The starting design was a 112-residue nanobody that sat against several strands and neighbouring loops of its target, a bacterial DUF4402 domain-containing protein.

Target sequence: MGSVIIALIQGGPASGVDLSIIETVALDFGAIIDDDGVVVLGLADAITADPAGIHVGGAVFTGQYTISGDPFAAFSLSIVGSTAAGLTIDTFTTSEGVPPLLSVALNGGGELDLRLGATLTIDSGVAAPGLDQLLSYVITIDYN

Starting nanobody: EVQLVESGGGLVQAGGSLRLSCVASGINVRNSVLAWYRQPPGNERDWVATIATTFTFYADSVKGRFTVSRDNAKNTLYLQMNSLEPEDTATYYCWDLQLDIWGQGTLVTVSS

In silico complex, binder last:
């Protein structure tokens, strides 16, 4: 399972460096069989929950992002998942806490490295097995 | 701090019903992915059911007999168990899959 991020970045205040986000590692659940269940990807490149036993292998990657802007500036972060073709990605976790995050600070260099985990739900009656599946979600960040 | 507390276990006759509760604090059950597991005496924990945001899934052994539901106002996850069999005897646990937080469990004993 591969992932696609669509970041919606609101225009920042006119008084500084615009807030930006770059994906440095795409979130990837590895190989999932076409069977009903839930799989949780944690913050350390590992599946942390697979009650129905549908994760079968492949490399697993926690999503990683670099957020940049004004040094020490605070921003909010929210994430909206999606459902398509029998797959739902939602219920996200981050290295900064569970979204929505009301106030997260950039470091002295104006950066923050963010790790992203998520939950994948599979309804096998709809899912198309054997194809590369793209999962989309929207990360929204905005200066406080 | 996140805590999950199970209750409602007890002794019940085969064919009977029992409703288990899992009261959450520190999270909202509305937005959580939660599961029920059970551990029969002398055995490993077995998956029972998972409630996700879009779907609820059940192990084949409980399908049609057990129902998971949420009460968001009470921040509580329920497991309604009907048509209980002696094989359902176990300690039942709720689990937050996202945070990897377990409750302490509640014992269900089904007599024949």
């Amino acid at each position: 399972m591969g992932s696609v991020i669509i970041a919606l970045i609101q225009g920042g205040p006119a008084s500084g460096v615009d807030l930006s986000i770059i994906e440095t590692v795409a979130l990837d659940f590895g190989a999932i069989i076409d069977d009903d269940g839930v799989v949780v990807l944690g913050l350390a490149d590992a599946i942390t929950a697979d009650p129905a036993g549908i994760h079968v292998g492949g490399a697993v990657f926690t999503g990683q992002y670099t957020i940049s802007g004004d040094p020490f500036a605070a921003f909010s972060l929210s994430i909206v998942g999606s459902t398509a073709a029998g797959l739902t990605i939602d219920t996200f976790t981050t290295s900064e806490g569970v979204p929505p995050l009301l106030s997260v600070a950039l470091n002295g260099g104006g950066e923050l490295d963010l790790r992203l985990g998520a939950t994948l739900t599979i309804d096998s009656g709809v899912a198309a097995p054997g194809l590369d599946q793209l999962l989309s979600y929207v990360i929204t960040i905005d200066y406080n | 701090e996140v805590q999950l507390v199970e209750s409602g276990g007890g002794l019940v006759q085969a064919g009977g019903s029992l409703r288990l509760s899992c009261v959450a604090s520190g999270i909202n059950v509305r937005n959580s992915v939660l599961a029920w597991y059970r551990q029969p005496p002398g055995n490993e924990r077995d998956w029972v059911a998972t409630i996700a945001t879009t779907f609820t899934f059940y192990a084949d052994s409980v399908k049609g007999r057990f129902t998971v539901s949420r009460d968001n106002a009470k921040n509580t996850l329920y497991l309604q168990m009907n048509s209980l069999e002696p094989e359902d005897t176990a300690t039942y646990y709720c689990w937050d899959l996202q945070l990897d937080i377990w409750g302490q469990g509640t014992l269900v004993t089904v007599s024949s």

Numbering runs sequentially along each chain and follows no antibody scheme. The structures were all modelled, so every effect on binding should be read as a prediction.

In CDR1, Val33 rested on target Thr91 and Thr119. CDR2 lay across target Val38, Thr88, Asp90 and Thr121, with its Thr53 hydrogen-bonded to Asp90. In CDR3, Trp95 and Leu97 met a nonpolar patch formed by target Val40, Ala49 and Pro51, and framework Trp47 also touched that proline. Each swap below was made in the nanobody and compared with the working design, the best found up to that point.

The first design, Thr50Phe in CDR2, scored below the start. Threonine had packed against target Val38, whereas phenylalanine gave no reliable pose. A ring can suit a valine neighbour, but here it probably lacked room.

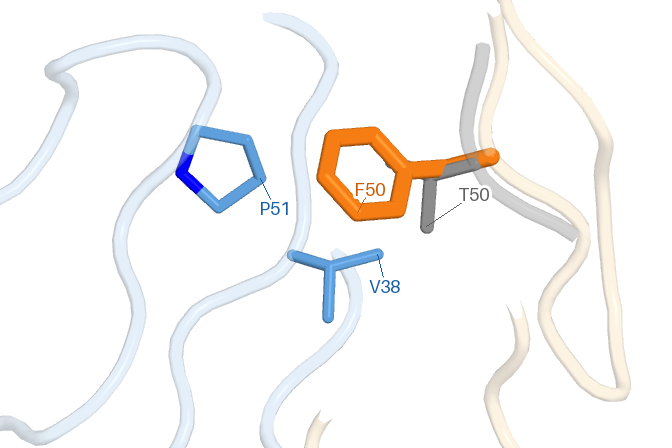
Thr50Phe beside target Val38 and Pro51, with the old side chain in gray, the new one in orange and target residues in blue. The close-ups each come from a single predicted structure, whose polar contacts are dashed; the description keeps to bonds found in a majority of the models.

With Asn31Ser, Leu97Met and Gln98Pro together, computed binding went up sharply, and this became the working design. Position 31 only grazed target Thr91, before and after. The flexible methionine kept leucine's contacts with target Val40, Ala49 and Pro51 and also reached Val38. Proline stayed on target Thr91 but gave up glutamine's contact with Thr93 and its hydrogen bond to the Phe92 backbone. Wider nonpolar packing and a stiffer CDR3 may have outweighed those losses, though no one swap could be credited.

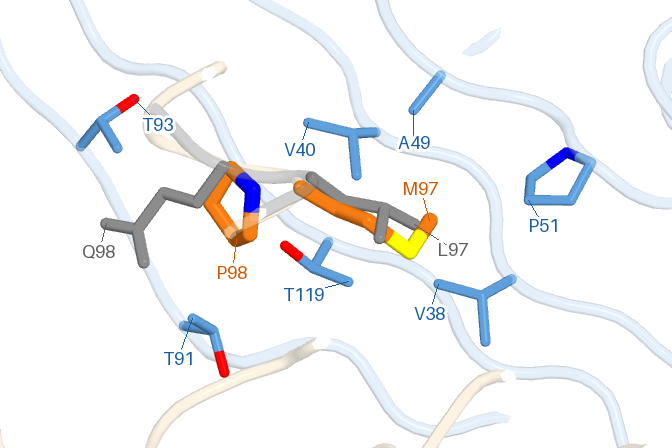
Leu97Met and Gln98Pro among target Val38, Val40, Ala49, Pro51, Thr91 and Thr93.

Pro98His underperformed badly in silico. The proline had rested on target Thr91, and with histidine the complex could not be modelled with confidence. A larger, polar ring and a freer backbone may both have disturbed the loop.

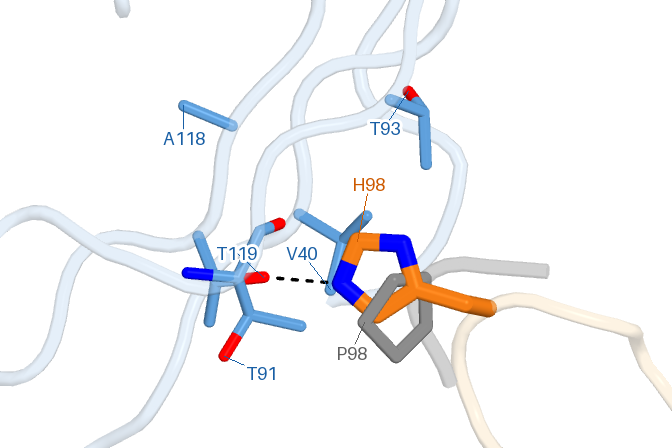
Pro98His near target Val40, Thr91, Thr93 and Thr119.

Leu99Tyr, in CDR3, was predicted to bind more weakly. Leucine had only brushed target Thr93 and Val98, while tyrosine packed against both. The added contact did not explain the decline, a reminder that touching more of the target need not help.

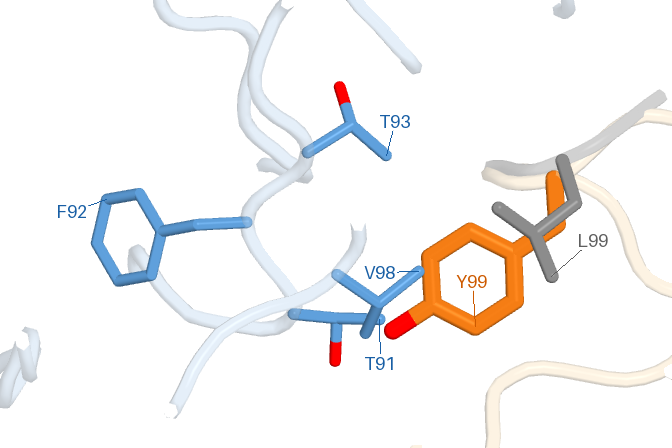
Leu99Tyr beside target Thr93 and Val98.

Val33Tyr scored far below the working design. Valine had fitted against target Thr91 and Thr119, whose methyl groups suit a small nonpolar partner. Tyrosine left the pose uncertain and was probably too bulky.

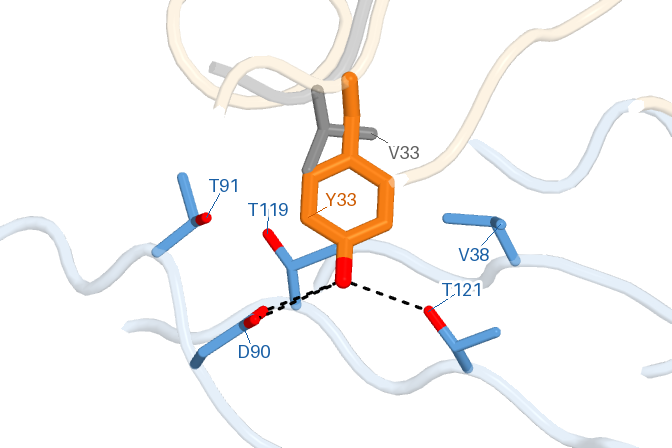
Val33Tyr near target Asp90, Thr91 and Thr119.

When Thr53Pro, Phe57Tyr and Pro98Tyr were combined, computed binding dropped steeply, and no dependable pose emerged. Proline removed the hydroxyl available to target Asp90. One tyrosine added a hydroxyl to the ring that had lain on target Asp36, Gly37, Val38 and Thr121, and the other replaced the compact proline on target Thr91. Any of these could have been responsible.

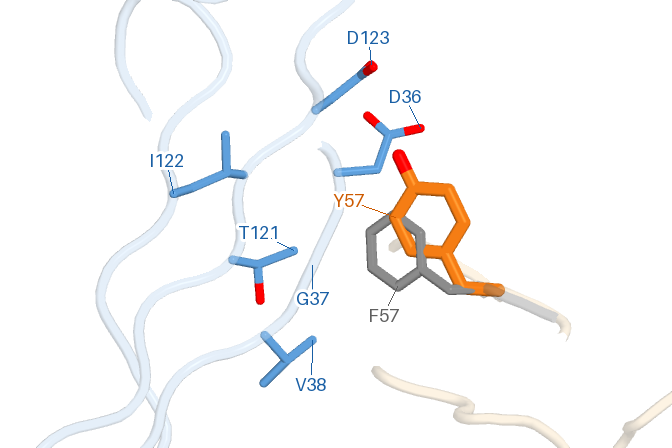
Phe57Tyr, laid onto the earlier design's pose, near target Asp36, Gly37, Val38 and Thr121.

Thr50Tyr underperformed by a wide margin. As with phenylalanine, threonine's contact with target Val38 gave way to an unresolved pose. Both results suggested a space too tight for an aromatic ring.

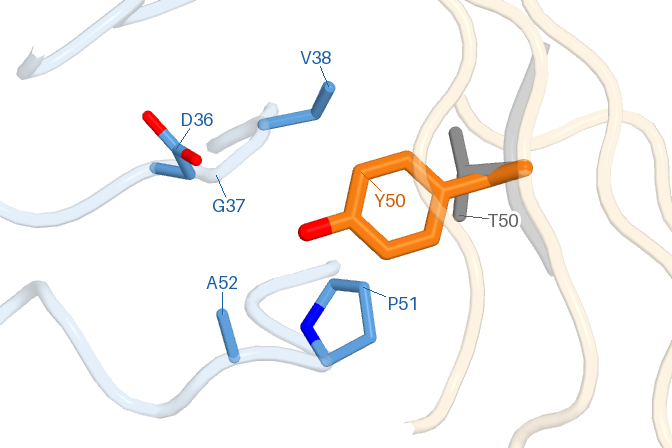
Thr50Tyr near target Gly37, Val38 and Pro51.

Val33Asn was predicted to bind much more weakly, and its placement was unreliable. Asparagine is near valine in size but offers a polar amide where valine had offered methyl groups to target Thr91 and Thr119. Taken with the tyrosine result, this suggested that the site needed both small size and nonpolar character.

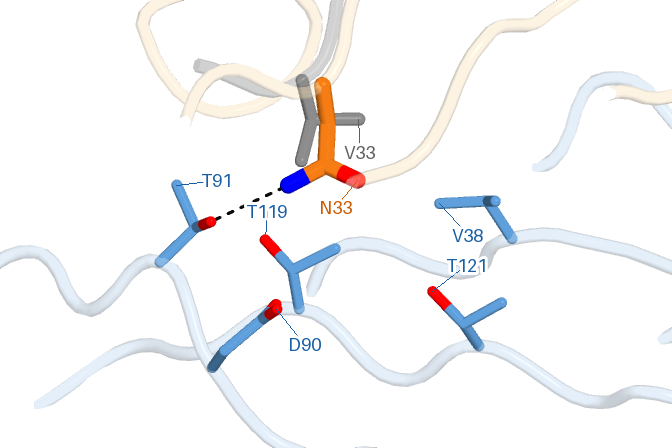
Val33Asn near target Thr91, Thr119 and Thr121.

Phe55Leu, in CDR2, outperformed the working design in silico and replaced it. Leucine packed on target Thr121 and Asp123 just as phenylalanine had, while the nanobody's Thr54 lost contact with target Thr88. The smaller side chain may have fitted more comfortably, but the contacts showed no clear reason for the gain.

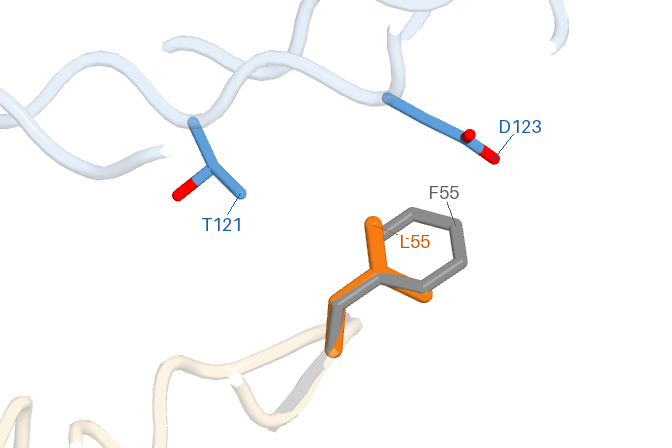
Phe55Leu against target Thr121 and Asp123.

Pro98Leu sent computed binding far down. Leucine kept the contact with target Thr91 and added Val40, and the nanobody's Trp47 picked up target Ala52. However, Thr53 stopped packing on target Asp90, and Met97 slipped off target Val38. Proline's value may therefore have lain in shaping the loop and seating the rest of the interface.

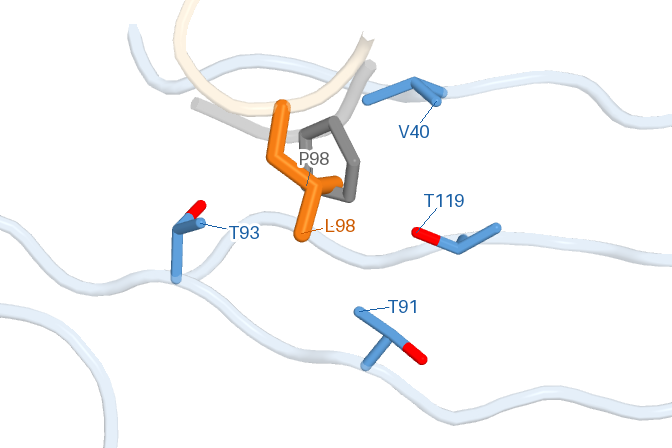
Pro98Leu beside target Val40 and Thr91.

The combination of Thr53Arg, Phe57Asp and Met97Tyr scored far below the working design, with no trustworthy pose. Arginine might in principle pair with target Asp90, but it is much longer than the threonine that had bonded there. Aspartate brought negative charge near target Asp36, and tyrosine put a rigid ring on the patch around target Val40. Their separate costs could not be read from this design.

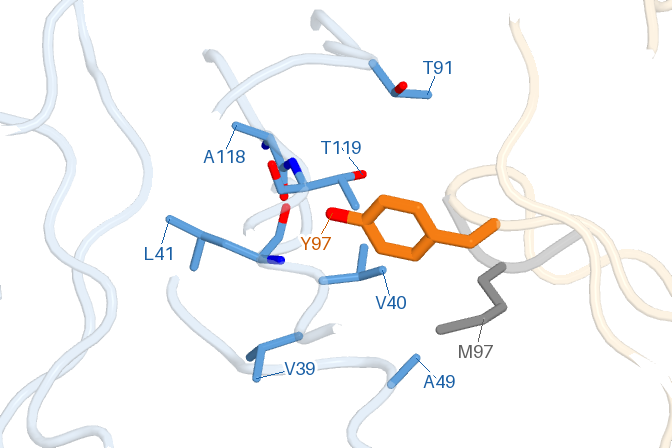
Met97Tyr, laid onto the earlier design's pose, near target Val40, Ala49 and Thr91.

Met97Tyr alone also underperformed heavily, again without a credible pose, so this swap was enough to cause a large drop. Methionine had spread over target Val38, Val40, Ala49 and Pro51. The patch seemed to accept aliphatic chains, leucine included, more readily than a broad ring with a polar tip.

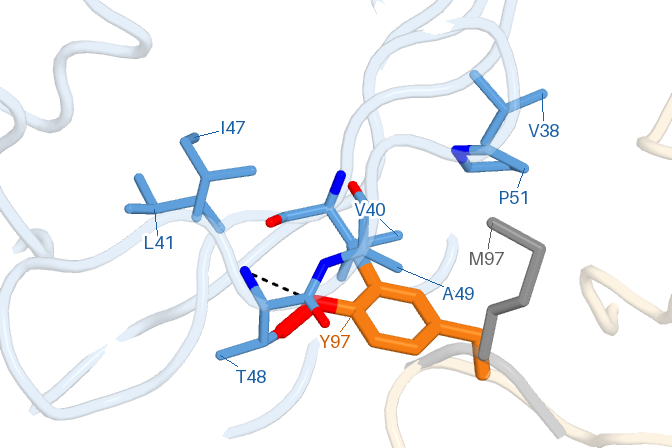
Met97Tyr among target Val38, Val40, Ala49 and Pro51.

A design carrying Phe57Glu and Leu99Gln was predicted to bind more tightly and became the working design. Glutamate kept only target Asp36 from phenylalanine's footprint, while glutamine packed on target Val98, which leucine had merely skimmed. Elsewhere, the nanobody's Ala52 settled on target Val38, its Thr54 packed on and hydrogen-bonded to target Thr88, and its Leu55 left target Asp123. Glutamate beside aspartate is an unlikely attraction, so the gain may have come from a reseated CDR2 or from the glutamine.

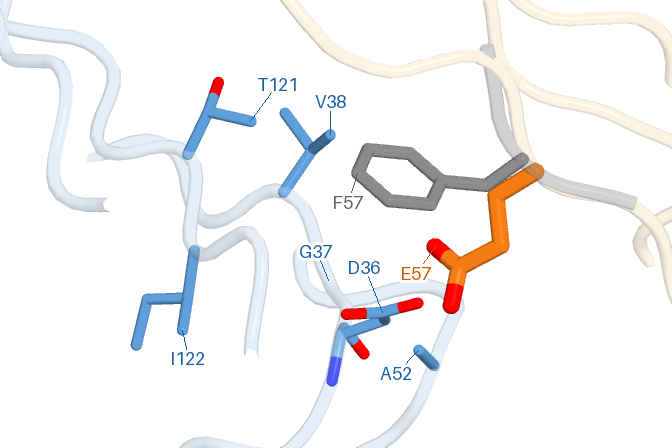
Phe57Glu near target Asp36, Gly37, Val38 and Thr121.

With Ser31Arg, Thr53Gly and Trp95Ala, computed binding fell a long way, and the pose became doubtful. Arginine added bulk and charge at the fringe by target Thr91. Glycine removed the side chain that had bonded to target Asp90, and alanine removed the ring on target Ala49. Losing either contact could have mattered, but neither was tested alone.

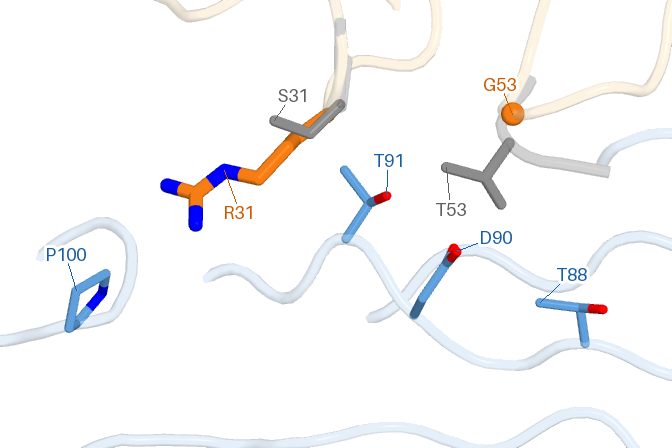
Thr53Gly and Ser31Arg, laid onto the earlier design's pose, near target Thr88, Asp90 and Thr91.

Met97Tyr, now made in the updated working design, scored far below it. Methionine's packing around target Val40 and Pro51 was again replaced by an uncertain pose. The changes at nanobody positions 57 and 99 had apparently not made the ring any easier to accommodate.

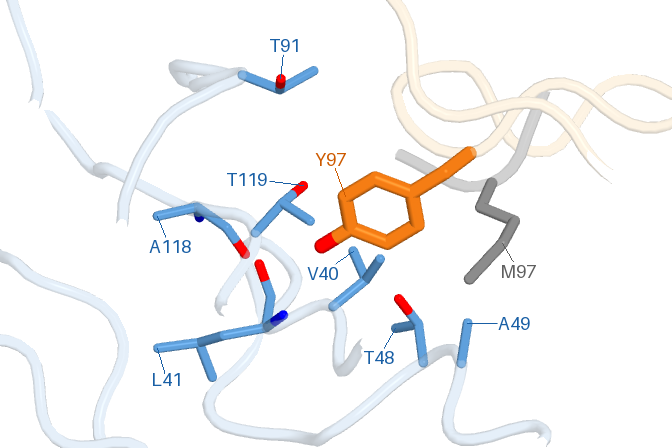
Met97Tyr, laid onto the earlier design's pose, near target Val40, Thr48 and Ala49.

Ser31Glu, Thr50Ser and Pro98Asn together were predicted to bind far more weakly, and no convincing pose was found. Glutamate added charge near target Thr91, serine lacked the methyl that threonine could offer target Val38, and asparagine removed proline's restraint on CDR3. The drop fitted the earlier losses at position 98, although the other swaps could have contributed.

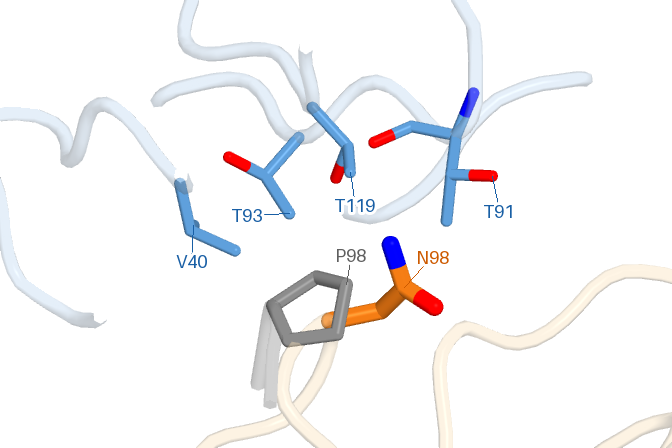
Pro98Asn, laid onto the earlier design's pose, near target Val40, Thr91 and Thr93.

Glu57Val scored above the working design and took its place. Glutamate had packed on target Asp36, whereas valine only lightly touched Asp36, Gly37 and Val38. The nanobody's Trp47 regained target Ala52, and its Leu55 traded target Gly37 for Asp123. Removing a negative charge beside an aspartate plausibly helped more than any packing by the valine itself.

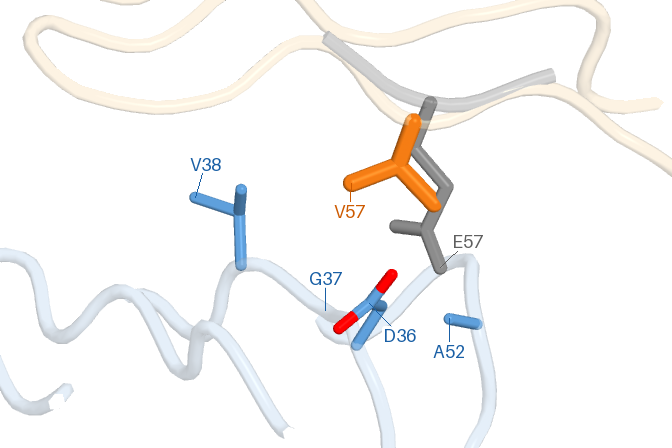
Glu57Val near target Asp36, Gly37 and Val38.

Thr54Ser, Val57Asn and Met97Leu together underperformed in silico. Serine kept the hydrogen bond to target Thr88 but lost the packing, and asparagine stayed at the margin, brushing target Asp36, Gly37 and Ala52. Leucine touched target Ala49, which methionine had by then left, but did not reach Val38. The nanobody's Ala52 also lost target Val38, and its Leu55 moved from target Asp123 to Gly37. Thinner coverage of Val38 was a possible cause, though no swap was isolated.

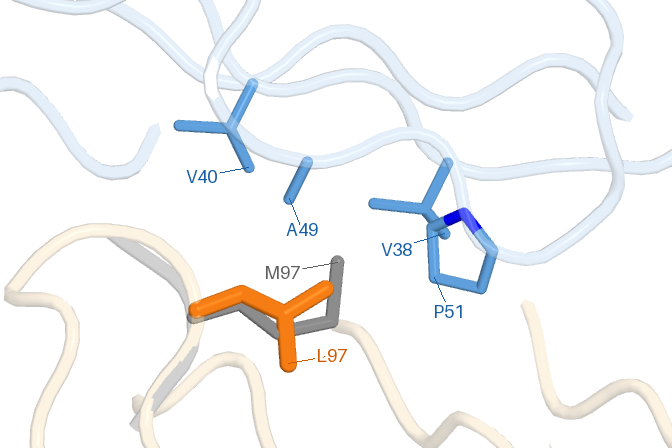
Met97Leu among target Val38, Val40, Ala49 and Pro51.

The best design overall was the one produced by Glu57Val. It differed from the start by Asn31Ser, Phe55Leu, Phe57Val, Leu97Met, Gln98Pro and Leu99Gln, had a confidently modelled interface, and was predicted to bind far more tightly.

Final nanobody: EVQLVESGGGLVQAGGSLRLSCVASGINVRSSVLAWYRQPPGNERDWVATIATTLTVYADSVKGRFTVSRDNAKNTLYLQMNSLEPEDTATYYCWDMPQDIWGQGTLVTVSS

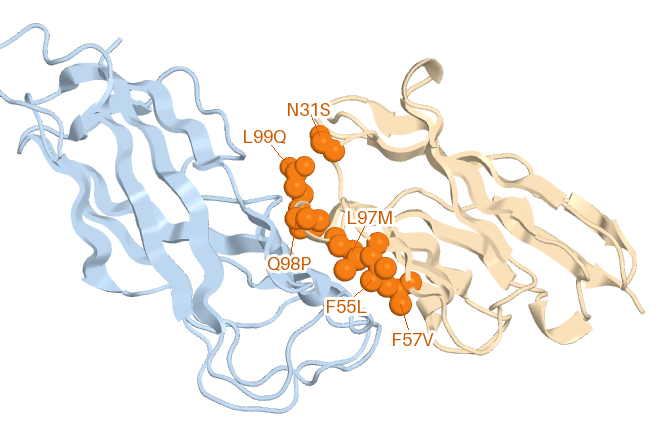
The whole final complex, with the target in pale blue, the nanobody in pale orange and side chains that differ from the start as orange spheres.

Taken together, the predictions favored compact or flexible side chains against this target. Its Val38, Val40, Ala49 and Pro51 patch was best covered by an aliphatic chain such as the nanobody's Met97, supported by Trp47, Trp95 and the small Thr50 and Ala52. Target Thr91 suited a small nonpolar residue at nanobody position 33 and proline at 98. The nanobody's Thr53 and Thr54 supplied hydrogen bonds to target Asp90 and Thr88, although neither was varied alone. Toward the edges, leucine was preferred to phenylalanine at 55, valine was preferred to glutamate at 57, and glutamine at 99 was compatible with target Val98. The predictions argued against aromatic rings at nanobody positions 33, 50 and 97, tyrosine at 99, a polar amide at 33, negative charge beside target Asp36, and every replacement tried for the nanobody's Pro98.